# Designing a minibinder against a restriction endonuclease

Restriction endonuclease target: MAAFTDAVHDALADALAERLPGFDWTTEERVRRTPVDVAGETADRRVFVEVEMRRADPANNPVKLARYADAGDFDRPVFLVQAFSDYYALDTGGVSSKRANAEFVGALADDHVPGFAYRALDLPLAPPKHGEYAEEWRPAVDALADELVELV

Starting minibinder: MSELERIVREFAANPGSPEALRALRRAFAEISPGEGYELFLVLLRLMEESFEAEDREEEERRR

Predicted starting complex, target first:
């Protein structure tokens, strides 16, 4: 795990804990064999946040988590949020087909899997080269946390 | 249903394809909710199998 990605996950968990103290927030929580970037829970529900920096197949996350939910793996309703970096933003406006595919699968899971909800959000930063930090990354994380507060 | 299955398989095989996404989106818009659930489960299975097959190939190359 790159140091920058770890820092983003930690900062997001901290920002969410500050804003939503009723949840227990963790990073890298394992769901089956899959670590989830940031996870929160109350007695009544679970929230998973996956941060998509530049992954080639971001639809993997909603596919796996939706199948787990459909299989009955969770004892509470699950809300999956994917936060997409500017890697997935097109210069012409709109989003890359990789993000569009993930969003479509997530929306279908929201419609068809009881106890599973999905939203896609922006993480407004360009992912840096390996070993580097993106400029202005903390404000981007704070903006994402602010949007998450409005959804949960 | 064989056309619906073909559309789903094409999307699962080409997850970055705008054409495959458009066909899949149209298919789900035109079928009933019950048919949509069943088709969605097929989609999930095929996409998961594709991801797992790639993971197995990479693991075998490391041996």

All structures were computed, and every effect on binding was inferred from those models rather than measured.

## The start of the third helix

The first design made the replacement P33E, at a binder proline that only grazed target H112. Engagement was predicted to be preserved, and the starting sequence remained the working design. The glutamate also just brushed H112. Elsewhere, binder L21 met target N101 and binder D55 formed a salt bridge with target K64, without evident benefit.

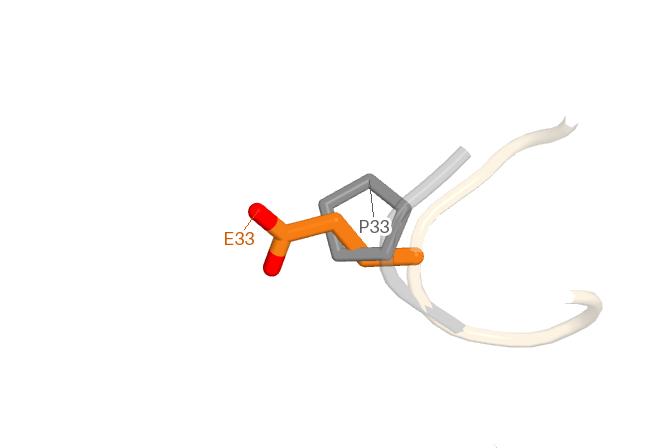
P33E, with the old side chain gray and the new one orange; target residues, otherwise blue, are too distant to appear. The close-ups each come from a single predicted structure, whose polar contacts are dashed; the text goes by what most predictions agree on, which may be fewer bonds.

## The nonpolar face

F11T/L24I changed two binder residues that rested on target N101 and F104, respectively. Predicted binding trailed that of the working design, and both replacements were dropped. The binder could not be placed reliably. Either the lost ring or the introduction of β-branched side chains into helices could have been responsible.

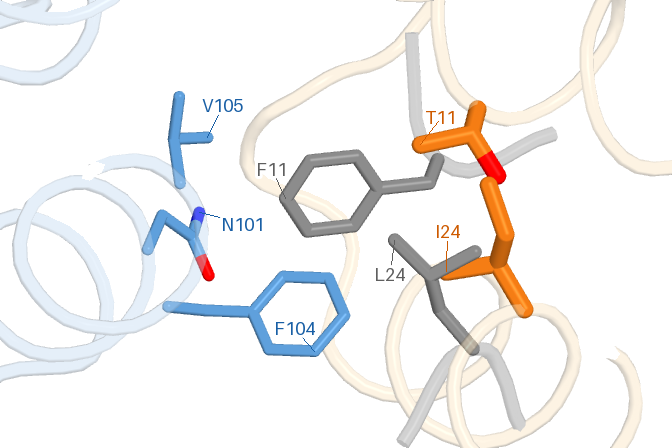
F11T/L24I, with target N101, F104 and V105.

Binder F40, in the third helix, lay against target L108, A109 and H112. Per the model, F40Q probably impaired recognition, and it was set aside. No dependable complex emerged, perhaps because a polar amide suited this largely nonpolar patch poorly.

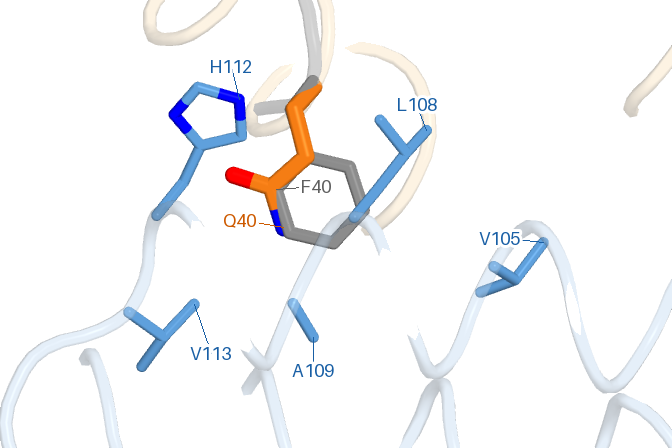
F40Q, with target V105, L108, A109, H112 and V113.

F40L exchanged the same ring for an aliphatic side chain. Engagement was predicted to be enhanced, and this became the working design. Leucine kept the contacts with target L108, A109 and H112, while binder Y37 gained packing against target D70. A smaller side chain that remained hydrophobic may have let the helix settle more comfortably.

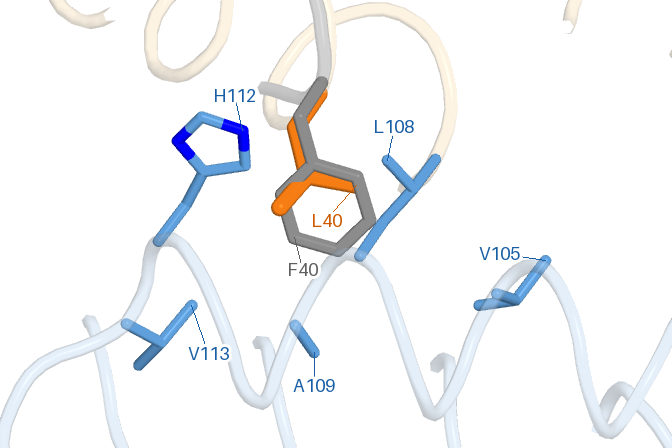
F40L, with target V105, L108, A109, H112 and V113.

Farther along that helix, F51I replaced a ring that touched target D57, A59, N60 and V63. Computed binding fell far behind that of the working design, so F51 stayed. The binder's position became uncertain, suggesting that hydrophobicity alone could not substitute for the ring's broad surface.

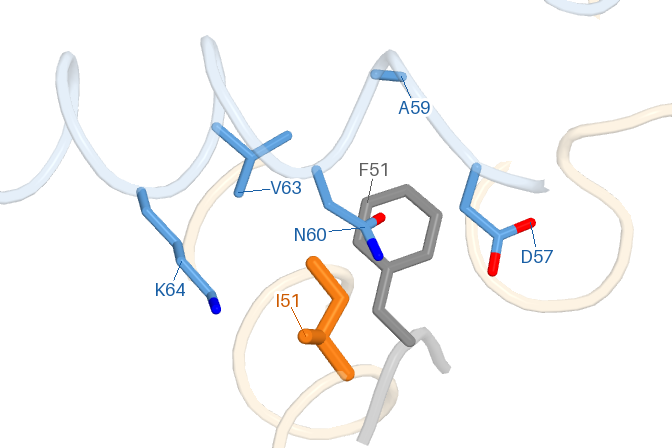
F51I, with target D57, A59, N60, V63 and K64.

In the binder's first helix, F11M altered the side chain resting on target N101. The model indicated greatly impaired recognition, and the replacement was discarded. Methionine still touched N101, so the contacts did not explain the loss.

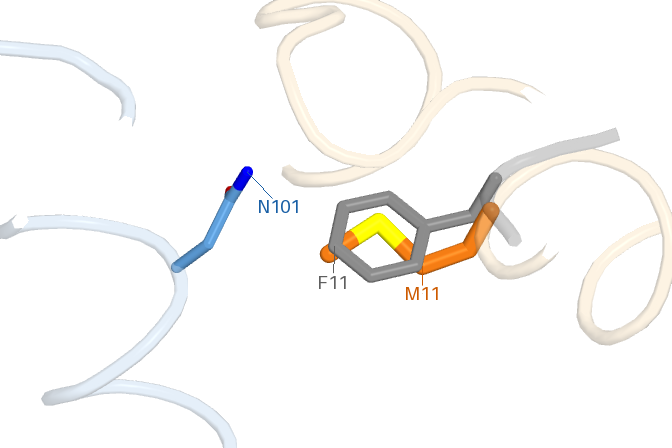
F11M, with target N101.

F51S put a small hydroxyl-bearing residue in place of the ring spanning target D57, A59, N60 and V63. Engagement was expected to be severely impaired, and F51 was retained. No convincing arrangement was found. Like isoleucine, serine probably could not cover the surface that phenylalanine did.

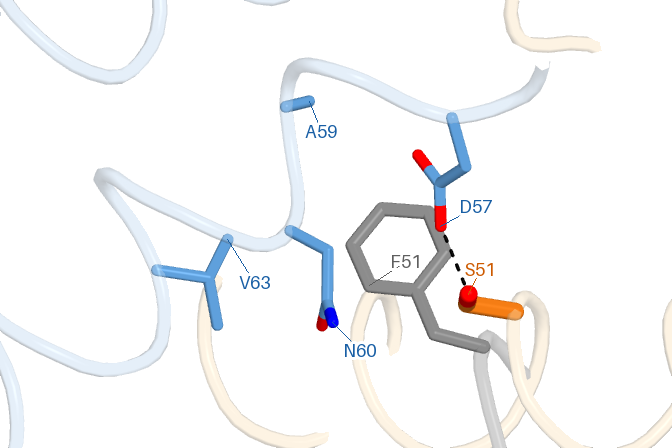
F51S, with target D57, A59, N60 and V63.

F11W enlarged the binder's ring beside target N101. The variant trailed the working design by a wide margin in predicted binding and was dropped. Its placement was unresolved. Taken with methionine, tryptophan suggested that this site favored phenylalanine's particular size and shape.

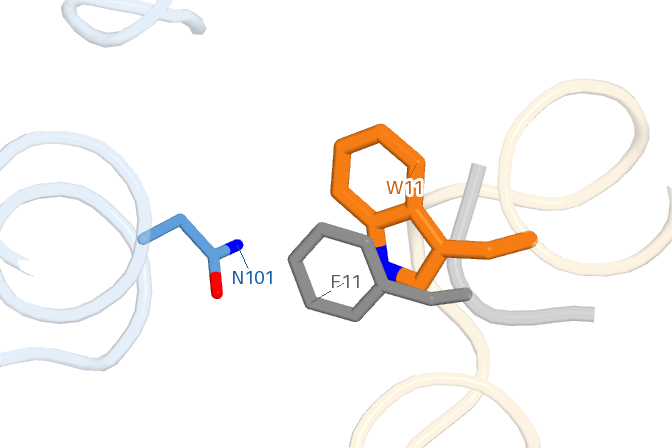
F11W, with target N101.

M47R introduced a charge where the binder's third helix met target V63 and V105. Per the model, recognition probably suffered greatly, so M47 stayed. No reliable docking resulted, plausibly because valines offer nothing to compensate for stripping water from a charged group.

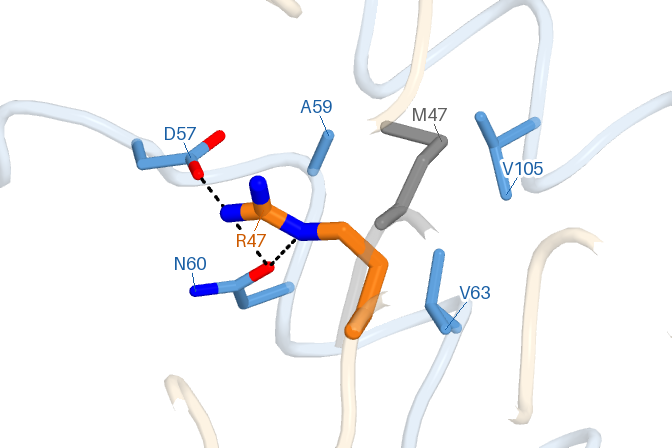
M47R, with target D57, A59, N60, V63 and V105.

In the binder's second helix, L24F replaced a leucine lying against target F104. Engagement was predicted to be much weaker, and leucine was kept. The model could not settle the complex; the larger, stiffer ring may have crowded the interface or the binder's own core.

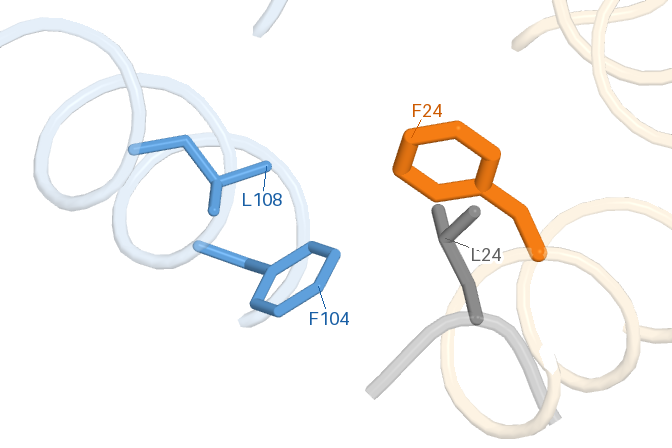
L24F, with target F104 and L108.

## The two ends of the third helix

G36K/D55R changed binder residues that made only glancing contact with target H112 and N60, respectively. Predicted binding surpassed that of the working design, and both replacements were carried forward with F40L. Binder K36 packed against target H112, whereas R55 found no steady partner.

Binder F11 and L21 gained packing with target V105 and A100, respectively, and binder G16 made a backbone hydrogen bond to target S97. Packing was lost between binder Y37 and target D70, and between binder L40 and target H112. Lysine's reach and its greater helix propensity than glycine may have helped, but neither replacement was tested alone.

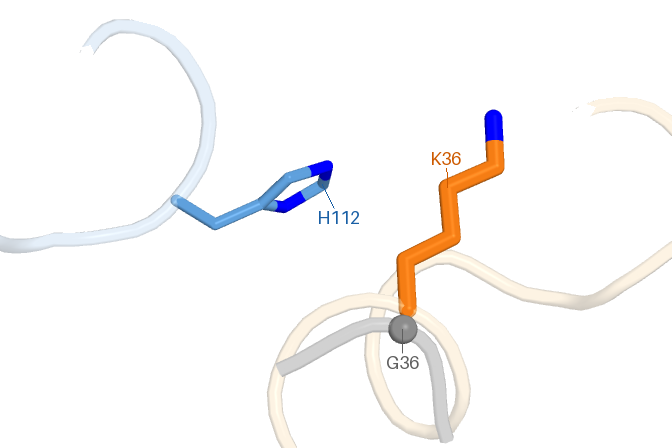
G36K, with target H112.

E58R reversed the charge of a binder residue with no lasting target contact. Per the model, recognition was probably left intact, and the working design was unchanged. Arginine found no regular partner either, which likely explained the indifference.

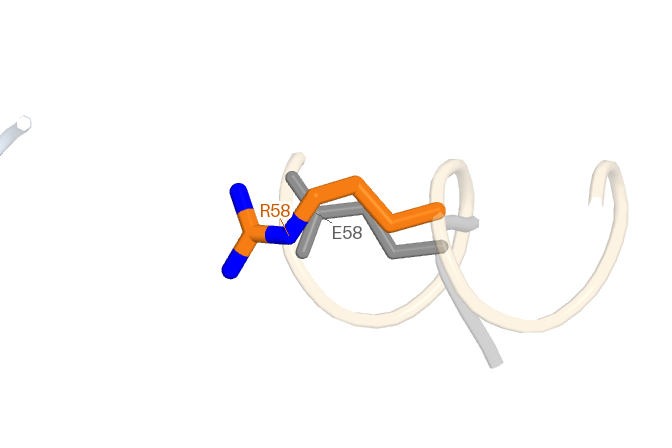
E58R, with no target residue near enough to be drawn.

## Along the target helix from F104 to H112

R25Y replaced an arginine in the binder's second helix that leaned on target F104. Engagement was predicted to be sharply impaired, and R25 was retained. Tyrosine still touched F104, although binder L21 lost contact with target N101. That modest change did not readily explain so large a decline.

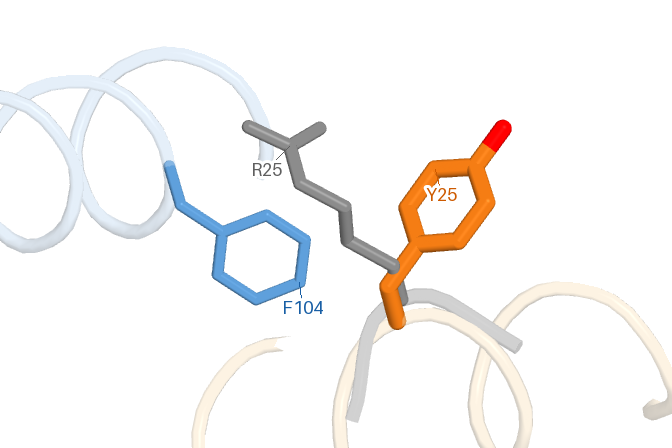
R25Y, with target F104.

R25I put a shorter, branched side chain at the same contact with target F104. Modelled binding lagged far behind that of the working design, and the replacement was dropped. No trustworthy placement emerged. Both results suggested that arginine's charge or flexible reach mattered here.

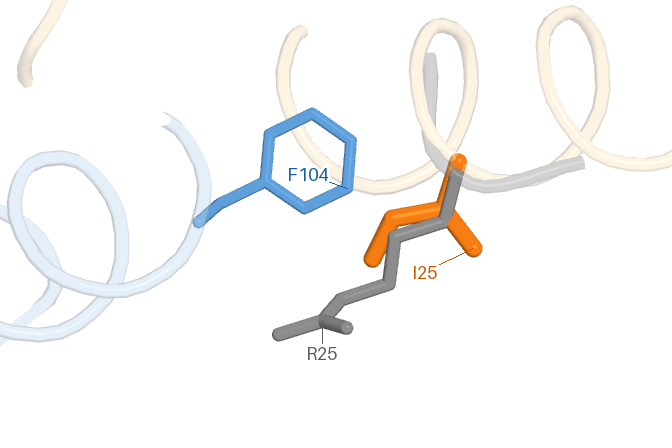
R25I, with target F104.

L40E placed an acid where the working design's leucine touched target L108. The model pointed to heavily impaired recognition, so leucine stayed. The complex was poorly defined, as it had been with glutamine, consistent with a patch that preferred nonpolar partners.

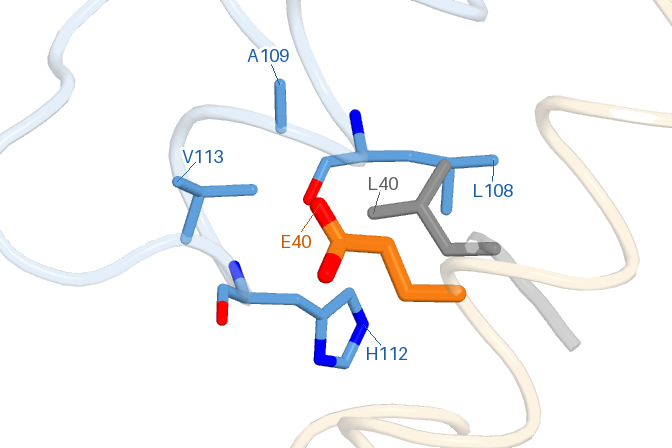
L40E, with target L108, A109, H112 and V113.

Y37F removed the hydroxyl from a binder tyrosine that hydrogen-bonded to target D70 and lay against target H112. Engagement was expected to be greatly weakened, and Y37 was kept. The binder's orientation became doubtful. Because the ring remained, the missing hydrogen bond was the likeliest cause.

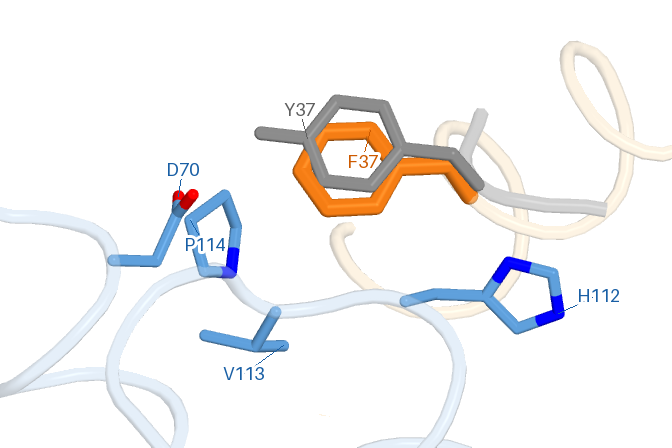
Y37F, with target D70, H112, V113 and P114.

## The loop beside target S97

G16D added an acidic side chain to the loop between the binder's first two helices, where glycine made a backbone hydrogen bond to target S97. Predicted binding far surpassed that of the working design, and the replacement was adopted.

Aspartate kept the backbone bond and added a salt bridge to target K98 and a hydrogen bond to target N101. Binder F28 gained packing with target F104, while binder F11 and L21 lost contact with target V105 and N101, respectively. The carboxylate probably helped by pairing with polar groups that glycine had no side chain to reach.

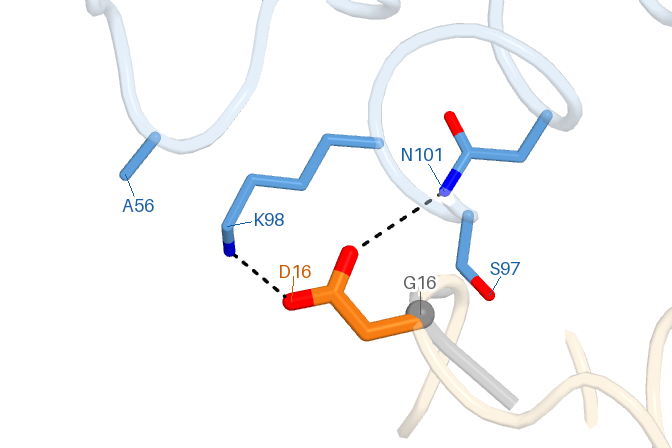
G16D, with target A56, S97, K98 and N101.

## The whole interface

The best design overall carried G16D/G36K/F40L/D55R. Its interface was modelled with confidence, and its predicted binding was far better than that of the starting minibinder.

Final sequence: MSELERIVREFAANPDSPEALRALRRAFAEISPGEKYELLLVLLRLMEESFEAERREEEERRR

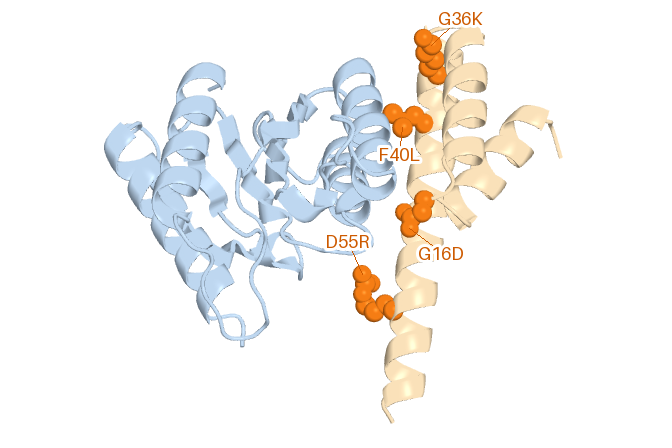
The final complex, with the target pale blue, the binder pale orange and the side chains that differ from the start as orange spheres.

The predictions favored closely fitted nonpolar side chains on the binder: F11 against target N101, L24 against target F104, L40 against target L108 and A109, M47 against target V63 and V105, and F51 across target D57, A59, N60 and V63. Binder L21, F28 and L44 extended this surface, and binder E48 formed a salt bridge with target R67, but these positions were never varied.

Around that surface, the models preferred specific polar residues: aspartate at binder position 16 for target K98 and N101, tyrosine at 37 for target D70, and arginine at 25 beside target F104. Binder K36 and R55 were supported only as a pair, and like charges remained close between binder R55 and target K64 and between binder E54 and target D57.

The replacements at binder positions 33 and 58 made little predicted difference. The models disfavored polar or charged residues at 40, a positive charge at 47, a bulky ring at 24, loss of the hydroxyl at 37, and every tested departure from F11, R25 or F51.